# Designing an antibody Fv against a DM13 domain-containing protein

The target was a DM13 domain-containing protein from *Cloeon dipterum*: MGEWQIASGGSVPDNAFRAGSDGNPVYVIKAWHEGDLLPGKLASGSAYVPYGGAEIKKDDYEVLLGSNYSWVGHHPSAPLPGNVVPGGQTASGETLYIAHVSIDGVDVIGKFHPSNGKAYIPYFGKELHYENYEILVRN

The starting Fv, numbered sequentially along each chain, was: VH: EVQLVESGGGLVQPGGSLRLSCAASEITFDDKLLRWVRQAPGKGLEWVSDIAGSGKTAYADSVKGRFSISRDNSKNTMYLQMSDLRAEDTAVYYCARFEAVGGLPKVVWGQGTTVTVSS VL: DIQMTQSPASLSASVGDRVTISCQASQDINGNLNWYQHKPGRAPKLLIFDADNLATGVPSRFSGSGSGTHFTLTISSLQPEDIATYYCLQYYRIPETFGGGTKVEIK

This is the structural model for those sequences.
Amino acid sequence: MGEWQIASGGSVPDNAFRAGSDGNPVYVIKAWHEGDLLPGKLASGSAYVPYGGAEIKKDDYEVLLGSNYSWVGHHPSAPLPGNVVPGGQTASGETLYIAHVSIDGVDVIGKFHPSNGKAYIPYFGKELHYENYEILVRN
Amino acid sequence: EVQLVESGGGLVQPGGSLRLSCAASEITFDDKLLRWVRQAPGKGLEWVSDIAGSGKTAYADSVKGRFSISRDNSKNTMYLQMSDLRAEDTAVYYCARFEAVGGLPKVVWGQGTTVTVSS
Amino acid sequence: DIQMTQSPASLSASVGDRVTISCQASQDINGNLNWYQHKPGRAPKLLIFDADNLATGVPSRFSGSGSGTHFTLTISSLQPEDIATYYCLQYYRIPETFGGGTKVEIK
Repeated sequence: MGEWQIASGGSVPDNAFRAGSDGNPVYVIKAWHEGDLLPGKLASGSAYVPYGGAEIKKDDYEVLLGSNYSWVGHHPSAPLPGNVVPGGQTASGETLYIAHVSIDGVDVIGKFHPSNGKAYIPYFGKELHYENYEILVRN
Repeated sequence: EVQLVESGGGLVQPGGSLRLSCAASEITFDDKLLRWVRQAPGKGLEWVSDIAGSGKTAYADSVKGRFSISRDNSKNTMYLQMSDLRAEDTAVYYCARFEAVGGLPKVVWGQGTTVTVSS
Repeated sequence: DIQMTQSPASLSASVGDRVTISCQASQDINGNLNWYQHKPGRAPKLLIFDADNLATGVPSRFSGSGSGTHFTLTISSLQPEDIATYYCLQYYRIPETFGGGTKVEIK
């Protein structure tokens, strides 16, 4: 279980987990949107979550704290690692996990939705999906 | 119902410039992705440019360095500044706005404005 | 750039026929593909998003399938109002690219 801190307006807590880079640090967030608690990214002063084909900006979110995390390769037919970090849930109560991909050298954080068998990534105003991605685990 | 209206099309000489506008009625553009798509006579659809809510822009290779997309959310308007126009830029230009509603993508289009590049 | 190749370029079918249109990507696009319907004098219309999801207000006779590099759009029972040109669009990489289109006509 990671520690999460409420934040807003693009602010980044001191002990935020540095998950990657897009030229600036990228952080893991989760935020409520239309009944879902969605994993996403905080990058360049803005938080985004993937939802409904779009990259959704969120002014209020929670930021993952600490440094005791790793990315491991994952695909939908593989079992979840026992140390996987939960990143949120759907409105119906299904747990969502924290996914990462690299797009042209840019680290992007989004959600893995087990029943859909897809990772969804907020990127350039859109929600992209992947069937090969990394998933966040606690060391 | 959201409507987008393109304007600024017309006849222009090769090498000339033109600015297209796309105005929304009844809603604001907010942080939504905006897009230009064009169709030359007798040809298929071609993606031209996007501008994200962040202000980041992307362009088709055929227009890079000649076209510039921008948005002014206070005027609820998106622009496409076209420079060094060529015959191959002759097309109907459509604007589009993307959003998510109830977990599903929604795309709203304009009806198009015609650009003709001819001597 | 990712090239999208559609086939056939045109087809003619009878009302009630099953119609299948193919779209091939030059590289793996992870199912990041939309299908659009475009009628003369009208704006394009989103039919299928995310390769296989039906857009709001689109009749259930339309469906999409595929992943990786090969995708299809199917019309299970062609109707007169389905006369249009159909385009796939990949949005996996910038620049985004449309297929060349498939013109569908009624015999």

All structures and binding outcomes described here were computed rather than measured.

## Trial 1

Tyrosine in place of heavy Leu104, in CDR-H3, was predicted to stabilize the complex, and the variant became the running best. Both side chains merely grazed target Gly52, so the contacts did not explain the gain.

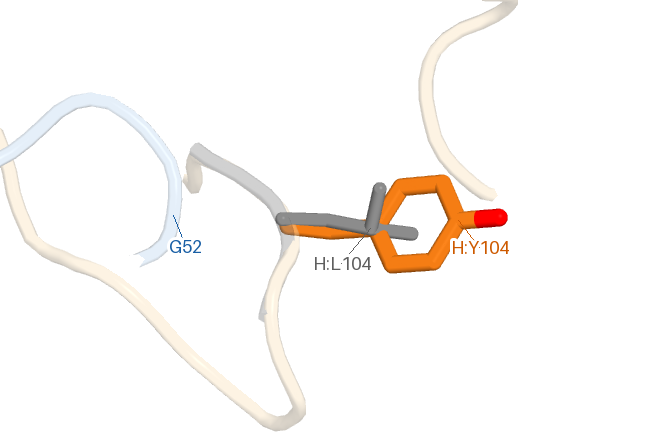
Tyrosine in place of heavy Leu104 near target Gly52, with the old side chain gray, the new one orange and the target blue. Each close-up shows one of several predicted models, with close polar atoms joined by dashes; some don't hold up in repeat predictions, and the text doesn't count them.

## Trial 2

Tyrosine in place of heavy Ala52, together with lysine in place of heavy Pro105, was predicted to destabilize the complex severely. Ala52, in CDR-H2, had rested against target Phe124, while Pro105 had brushed target Gly52. No reliable binding arrangement emerged. A tyrosine ring may have crowded Phe124, though losing the proline could also have unsettled CDR-H3.

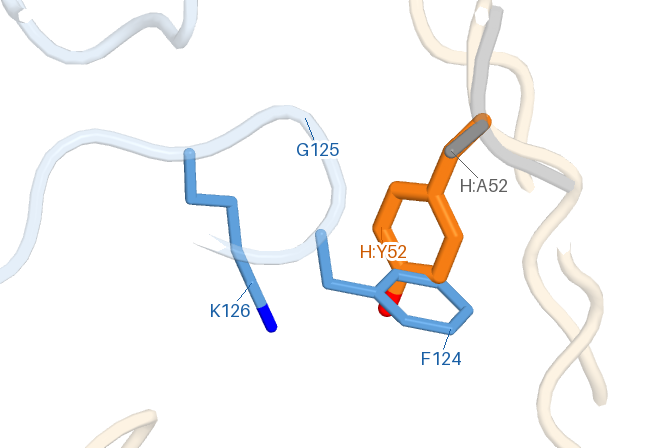
Tyrosine in place of heavy Ala52, overlaid on the earlier pose, with target Phe124, Gly125 and Lys126.

## Trial 3

Arginine in place of heavy Lys56 and phenylalanine in place of light Tyr91 were together predicted to stabilize the complex, and both were kept. These conservative replacements preserved their contacts: heavy 56 with target Phe124, and light 91, in CDR-L3, with target Lys126 and Leu128.

Elsewhere, light Arg93 gained a salt bridge to target Asp104. Light Asp50 lost its bonds to target Lys118 and His129, and light Asn30 its hydrogen bond to target Glu131. Neither replacement could be credited alone.

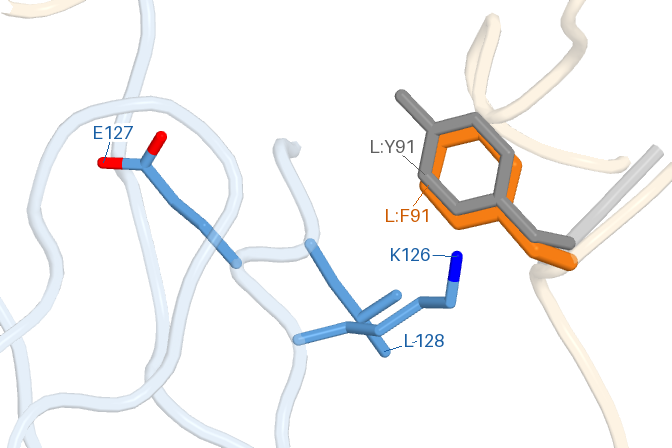
Phenylalanine in place of light Tyr91, with target Lys126, Glu127 and Leu128.

## Trial 4

With serine in place of heavy Ala58, the prediction was a sharply destabilized complex. The alanine had packed against target Phe124, and the variant could not be placed with confidence. Serine adds only a hydroxyl, so the likely problem was a polar group in a snug, nonpolar contact.

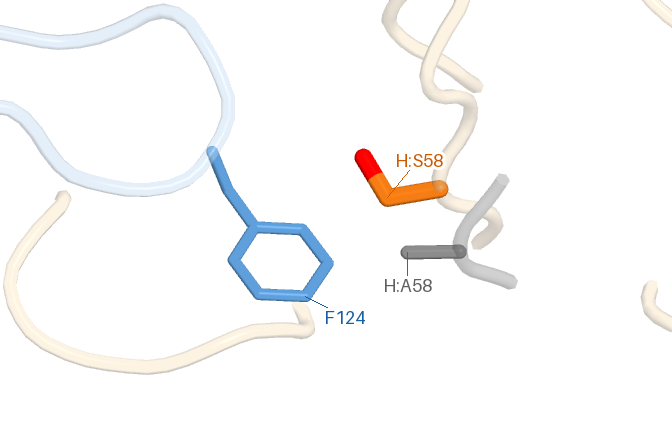
Serine in place of heavy Ala58, beside target Phe124.

## Trial 5

Isoleucine in place of heavy Leu33, paired with aspartate in place of heavy Gly103, was predicted to destabilize the complex greatly. Leu33, in CDR-H1, had lain against target Phe124 and Lys126, and the Gly103 backbone had hydrogen-bonded to target Tyr51. No dependable pose remained. Either the altered branching at 33 or the charged side chain at 103 could have spoiled the fit.

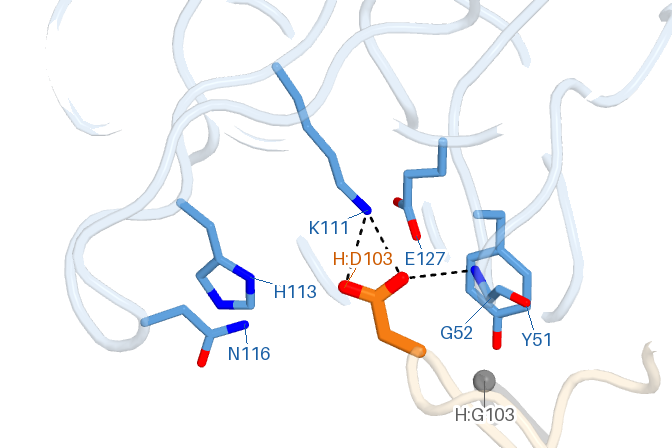
Aspartate in place of heavy Gly103, with target residues including Tyr51, Gly52 and Glu127.

## Trial 6

Glutamine in place of light Asn32, in CDR-L1, was predicted to destabilize the complex. It kept the contact with target Leu128 and the hydrogen bond to the target His129 backbone, and added packing against His129. However, light Tyr92 left target Tyr130, and salt bridges from light Asp52 to target Lys118 and light Arg93 to target Asp104 disappeared. The longer amide probably nudged the light chain out of position.

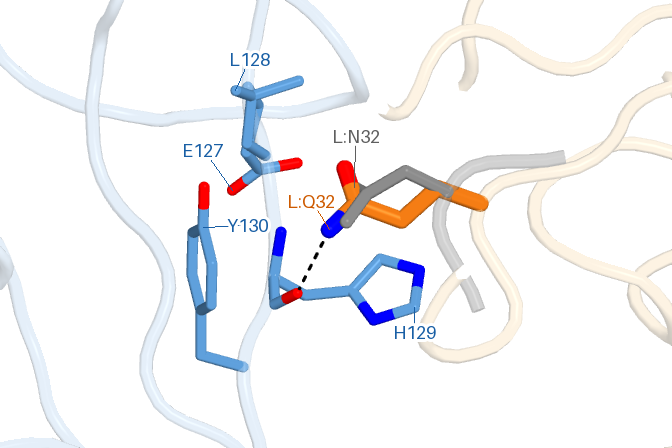
Glutamine in place of light Asn32, with target Glu127, Leu128, His129 and Tyr130.

## Trial 7

Two CDR-L3 replacements, leucine in place of light Tyr92 and aspartate in place of light Glu96, were predicted to stabilize the complex and entered the running best. Leucine took over the packing against target Tyr130. Aspartate formed a salt bridge with target Lys126, which the glutamate had scarcely touched in the preceding running best. The shorter acid may have suited the spacing, although it was not tested alone.

Light Asn30 also regained its bond to the target Glu131 backbone, while light Asn32 lost contact with target Leu128 and light Asp52 lost its bridge to target Lys118.

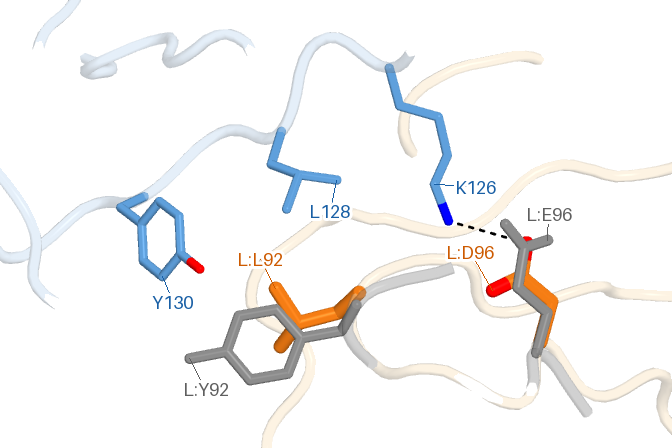
Leucine in place of light Tyr92 and aspartate in place of light Glu96, with target Lys126, Leu128 and Tyr130.

## Trial 8

The complex was predicted to be destabilized by threonine in place of heavy Gly103. Packing against target Tyr51 replaced the backbone hydrogen bond to it, and neighboring heavy Gly102 lost its bond to target Glu34. Glycine permits backbone angles that other residues resist, and this loop probably needed that freedom.

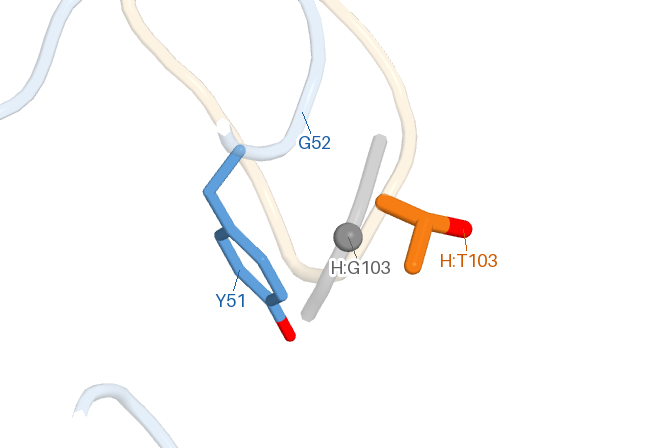
Threonine in place of heavy Gly103, with target Tyr51 and Gly52.

## Trial 9

Histidine in place of light Asn30 and phenylalanine in place of light Arg93 left the predicted stability essentially unchanged, and were not kept. Histidine still touched target Tyr130 but dropped the hydrogen bond to target Glu131. Phenylalanine gave up the bridge to target Asp104 and found no lasting partner. New contacts may have compensated: heavy Arg56 hydrogen-bonded to target Tyr123, and light Leu92 reached target Leu128.

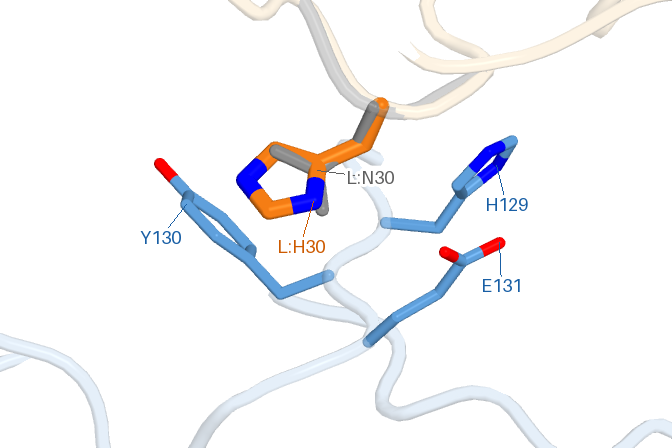
Histidine in place of light Asn30, with target His129, Tyr130 and Glu131.

## Trial 10

Phenylalanine in place of heavy Gly102 and tyrosine in place of light Gly31 were predicted to destabilize the complex markedly. Both glycines had made backbone hydrogen bonds, heavy 102 to target Glu34 and light 31 to target His129, and both bonds vanished. The phenylalanine only skimmed target Tyr51. The tyrosine packed against target His129 and Glu131 and hydrogen-bonded to the latter, but such gains apparently could not offset the lost backbone fit.

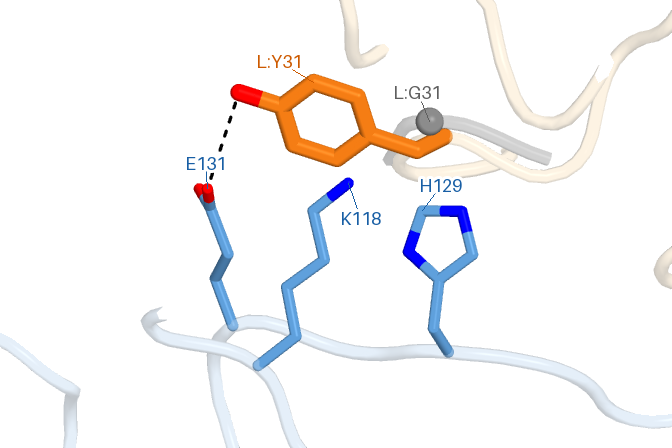
Tyrosine in place of light Gly31, with target Lys118, His129 and Glu131.

## Trial 11

Combining asparagine in place of heavy Asp31 with glutamine in place of heavy Gly103 was predicted to destabilize the complex. Heavy 31 remained in marginal contact with target Lys57. Glutamine behaved as threonine had, leaning on target Tyr51 while CDR-H3 lost its backbone bonds to target Tyr51 and Glu34. That repetition made position 103 the likelier cause.

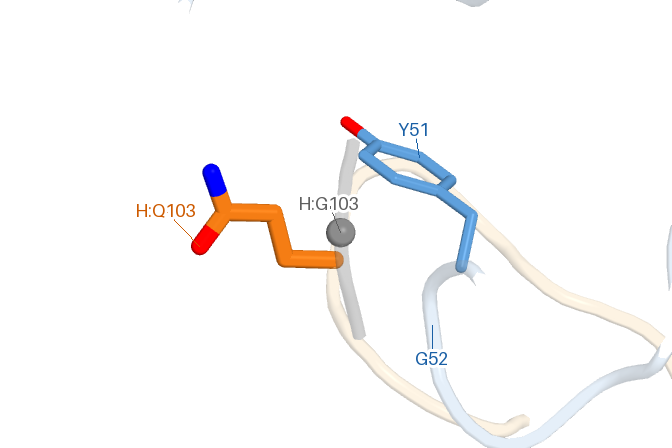
Glutamine in place of heavy Gly103, with target Tyr51 and Gly52.

## Trial 12

Serine in place of light Asn30 made no appreciable difference to predicted stability, and the running best stood. Asparagine had packed against target Tyr130 and bonded to the target Glu131 backbone, whereas serine only brushed these residues and target His129. The asparagine's contacts therefore seemed dispensable.

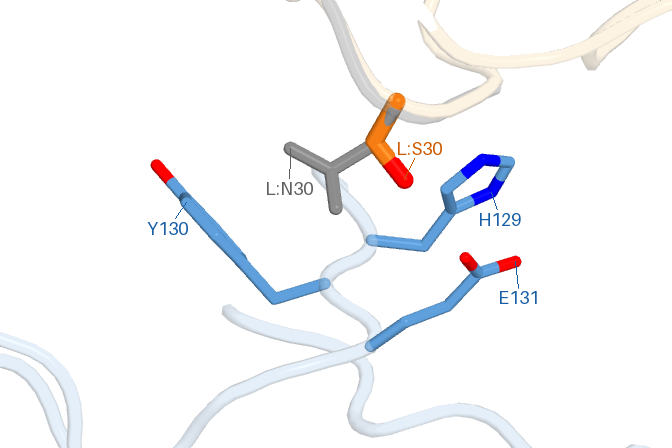
Serine in place of light Asn30, with target His129, Tyr130 and Glu131.

## Trial 13

Asparagine in place of heavy Pro105, with aspartate in place of light Phe91, was predicted to destabilize the complex strongly. Heavy 105 shifted from target Gly52 to Gly53, heavy Ala100 left target Tyr51, and both CDR-H3 glycines lost their hydrogen bonds. The aspartate kept its packing and backbone bond with target Lys126 but lost target Leu128. A loosened loop and a charge at a hydrophobic contact could each have contributed.

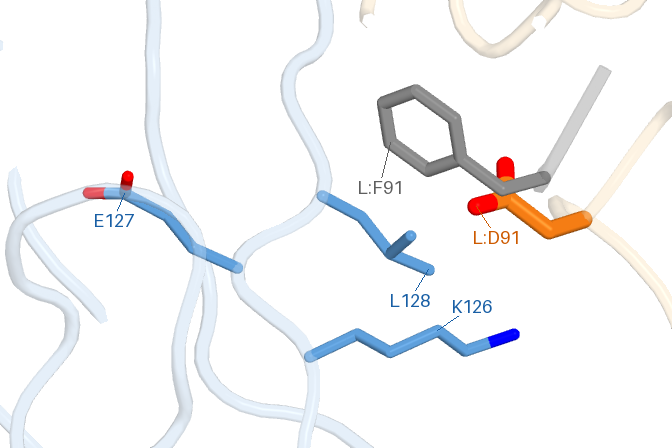
Aspartate in place of light Phe91, with target Lys126, Glu127 and Leu128.

## Trial 14

Serine in place of light Gly31 and tryptophan in place of light Phe91 gave a complex predicted to be destabilized. Position 31 exchanged its backbone bond to target His129 for a hydrogen bond to target Lys118. Tryptophan held on to target Lys126 but missed Leu128, perhaps because its larger ring sat differently. Light Asp50 moved away from the like charge of target Glu127 and bridged to target Lys118, evidently without making up the loss.

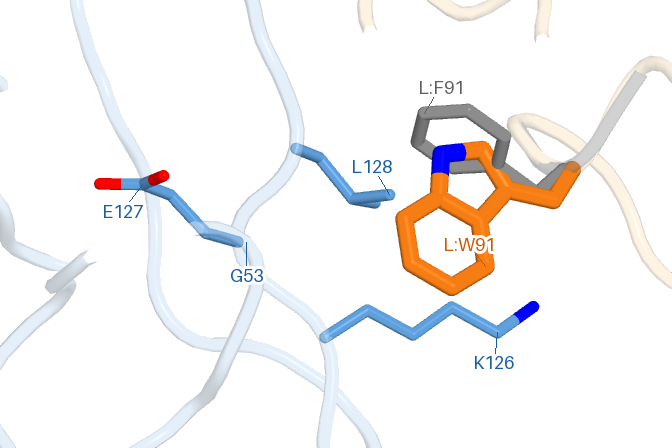
Tryptophan in place of light Phe91, with target Gly53, Lys126, Glu127 and Leu128.

## Trial 15

Aspartate in place of heavy Leu33 and proline in place of heavy Ala58 were predicted to destabilize the complex drastically. Both original residues had bordered target Phe124, and no trustworthy pose survived their replacement. Aspartate presumably brought charge against that ring, despite target Lys126 nearby, while proline may have distorted the heavy-chain backbone.

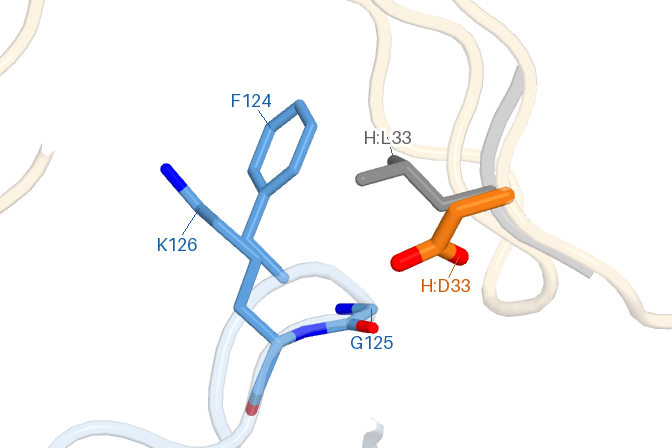
Aspartate in place of heavy Leu33, overlaid on the earlier pose, with target Phe124, Gly125 and Lys126.

## Trial 16

For glutamate in place of heavy Asp50 and leucine in place of light Phe91, the prediction was a substantially destabilized complex. Asp50 had only grazed target Phe124, and the glutamate reached target Lys126 to form a salt bridge. Leucine still packed against Lys126 but lost the backbone bond to it and the contact with target Leu128. Both CDR-H3 glycines also lost their bonds. These losses apparently outweighed the bridge and the small gains made by light Asn30 and Asn32.

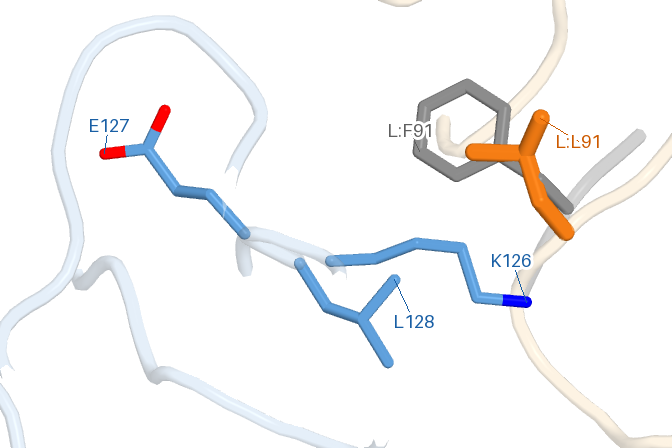
Leucine in place of light Phe91, with target Lys126, Glu127 and Leu128.

## The final design and what the target wants

The best design overall came from trial 7 and carried heavy Arg56 and Tyr104 with light Phe91, Leu92 and Asp96. Its interface was modelled with confidence, and its complex was predicted to be far more stable than the starting one.

Its sequence was: VH: EVQLVESGGGLVQPGGSLRLSCAASEITFDDKLLRWVRQAPGKGLEWVSDIAGSGRTAYADSVKGRFSISRDNSKNTMYLQMSDLRAEDTAVYYCARFEAVGGYPKVVWGQGTTVTVSS VL: DIQMTQSPASLSASVGDRVTISCQASQDINGNLNWYQHKPGRAPKLLIFDADNLATGVPSRFSGSGSGTHFTLTISSLQPEDIATYYCLQFLRIPDTFGGGTKVEIK

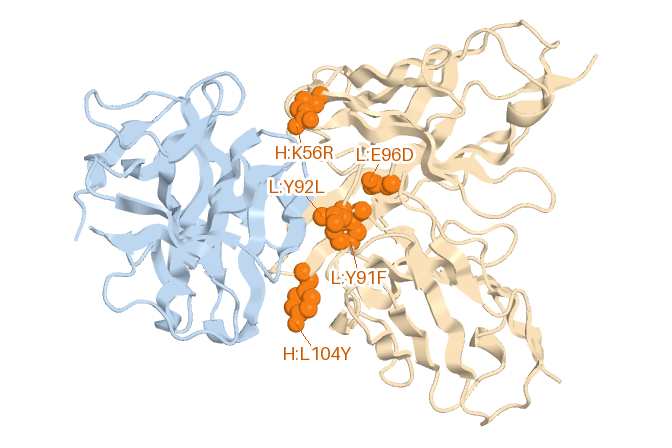
The final complex, with the target pale blue, the binder pale orange and the side chains that differ from the start as orange spheres.

The predictions favored a close, largely nonpolar enclosure for target Phe124, built from heavy Leu33, Ala52, Arg56 and Ala58 and light Ile94. Every variant that changed heavy 33, 52 or 58 lost its pose, although only Ala58 was tested alone.

Along target Lys126 to Tyr130, they favored phenylalanine at light 91 to span Lys126 and Leu128, and a short acid at light 96 to pair with Lys126. They also favored a short amide at light 32 for the His129 backbone, and accepted leucine at light 92 against Tyr130. Light 30 tolerated change.

Backbone hydrogen bonds appeared to supply the rest, favoring glycine at heavy 102, heavy 103 and light 31, opposite target Glu34, Tyr51 and His129 respectively, with heavy Pro105 probably bracing CDR-H3. The changes to avoid, on these predictions, were side chains at those glycines, added bulk or polarity at the alanines around Phe124, and new salt bridges gained at the expense of the existing fit.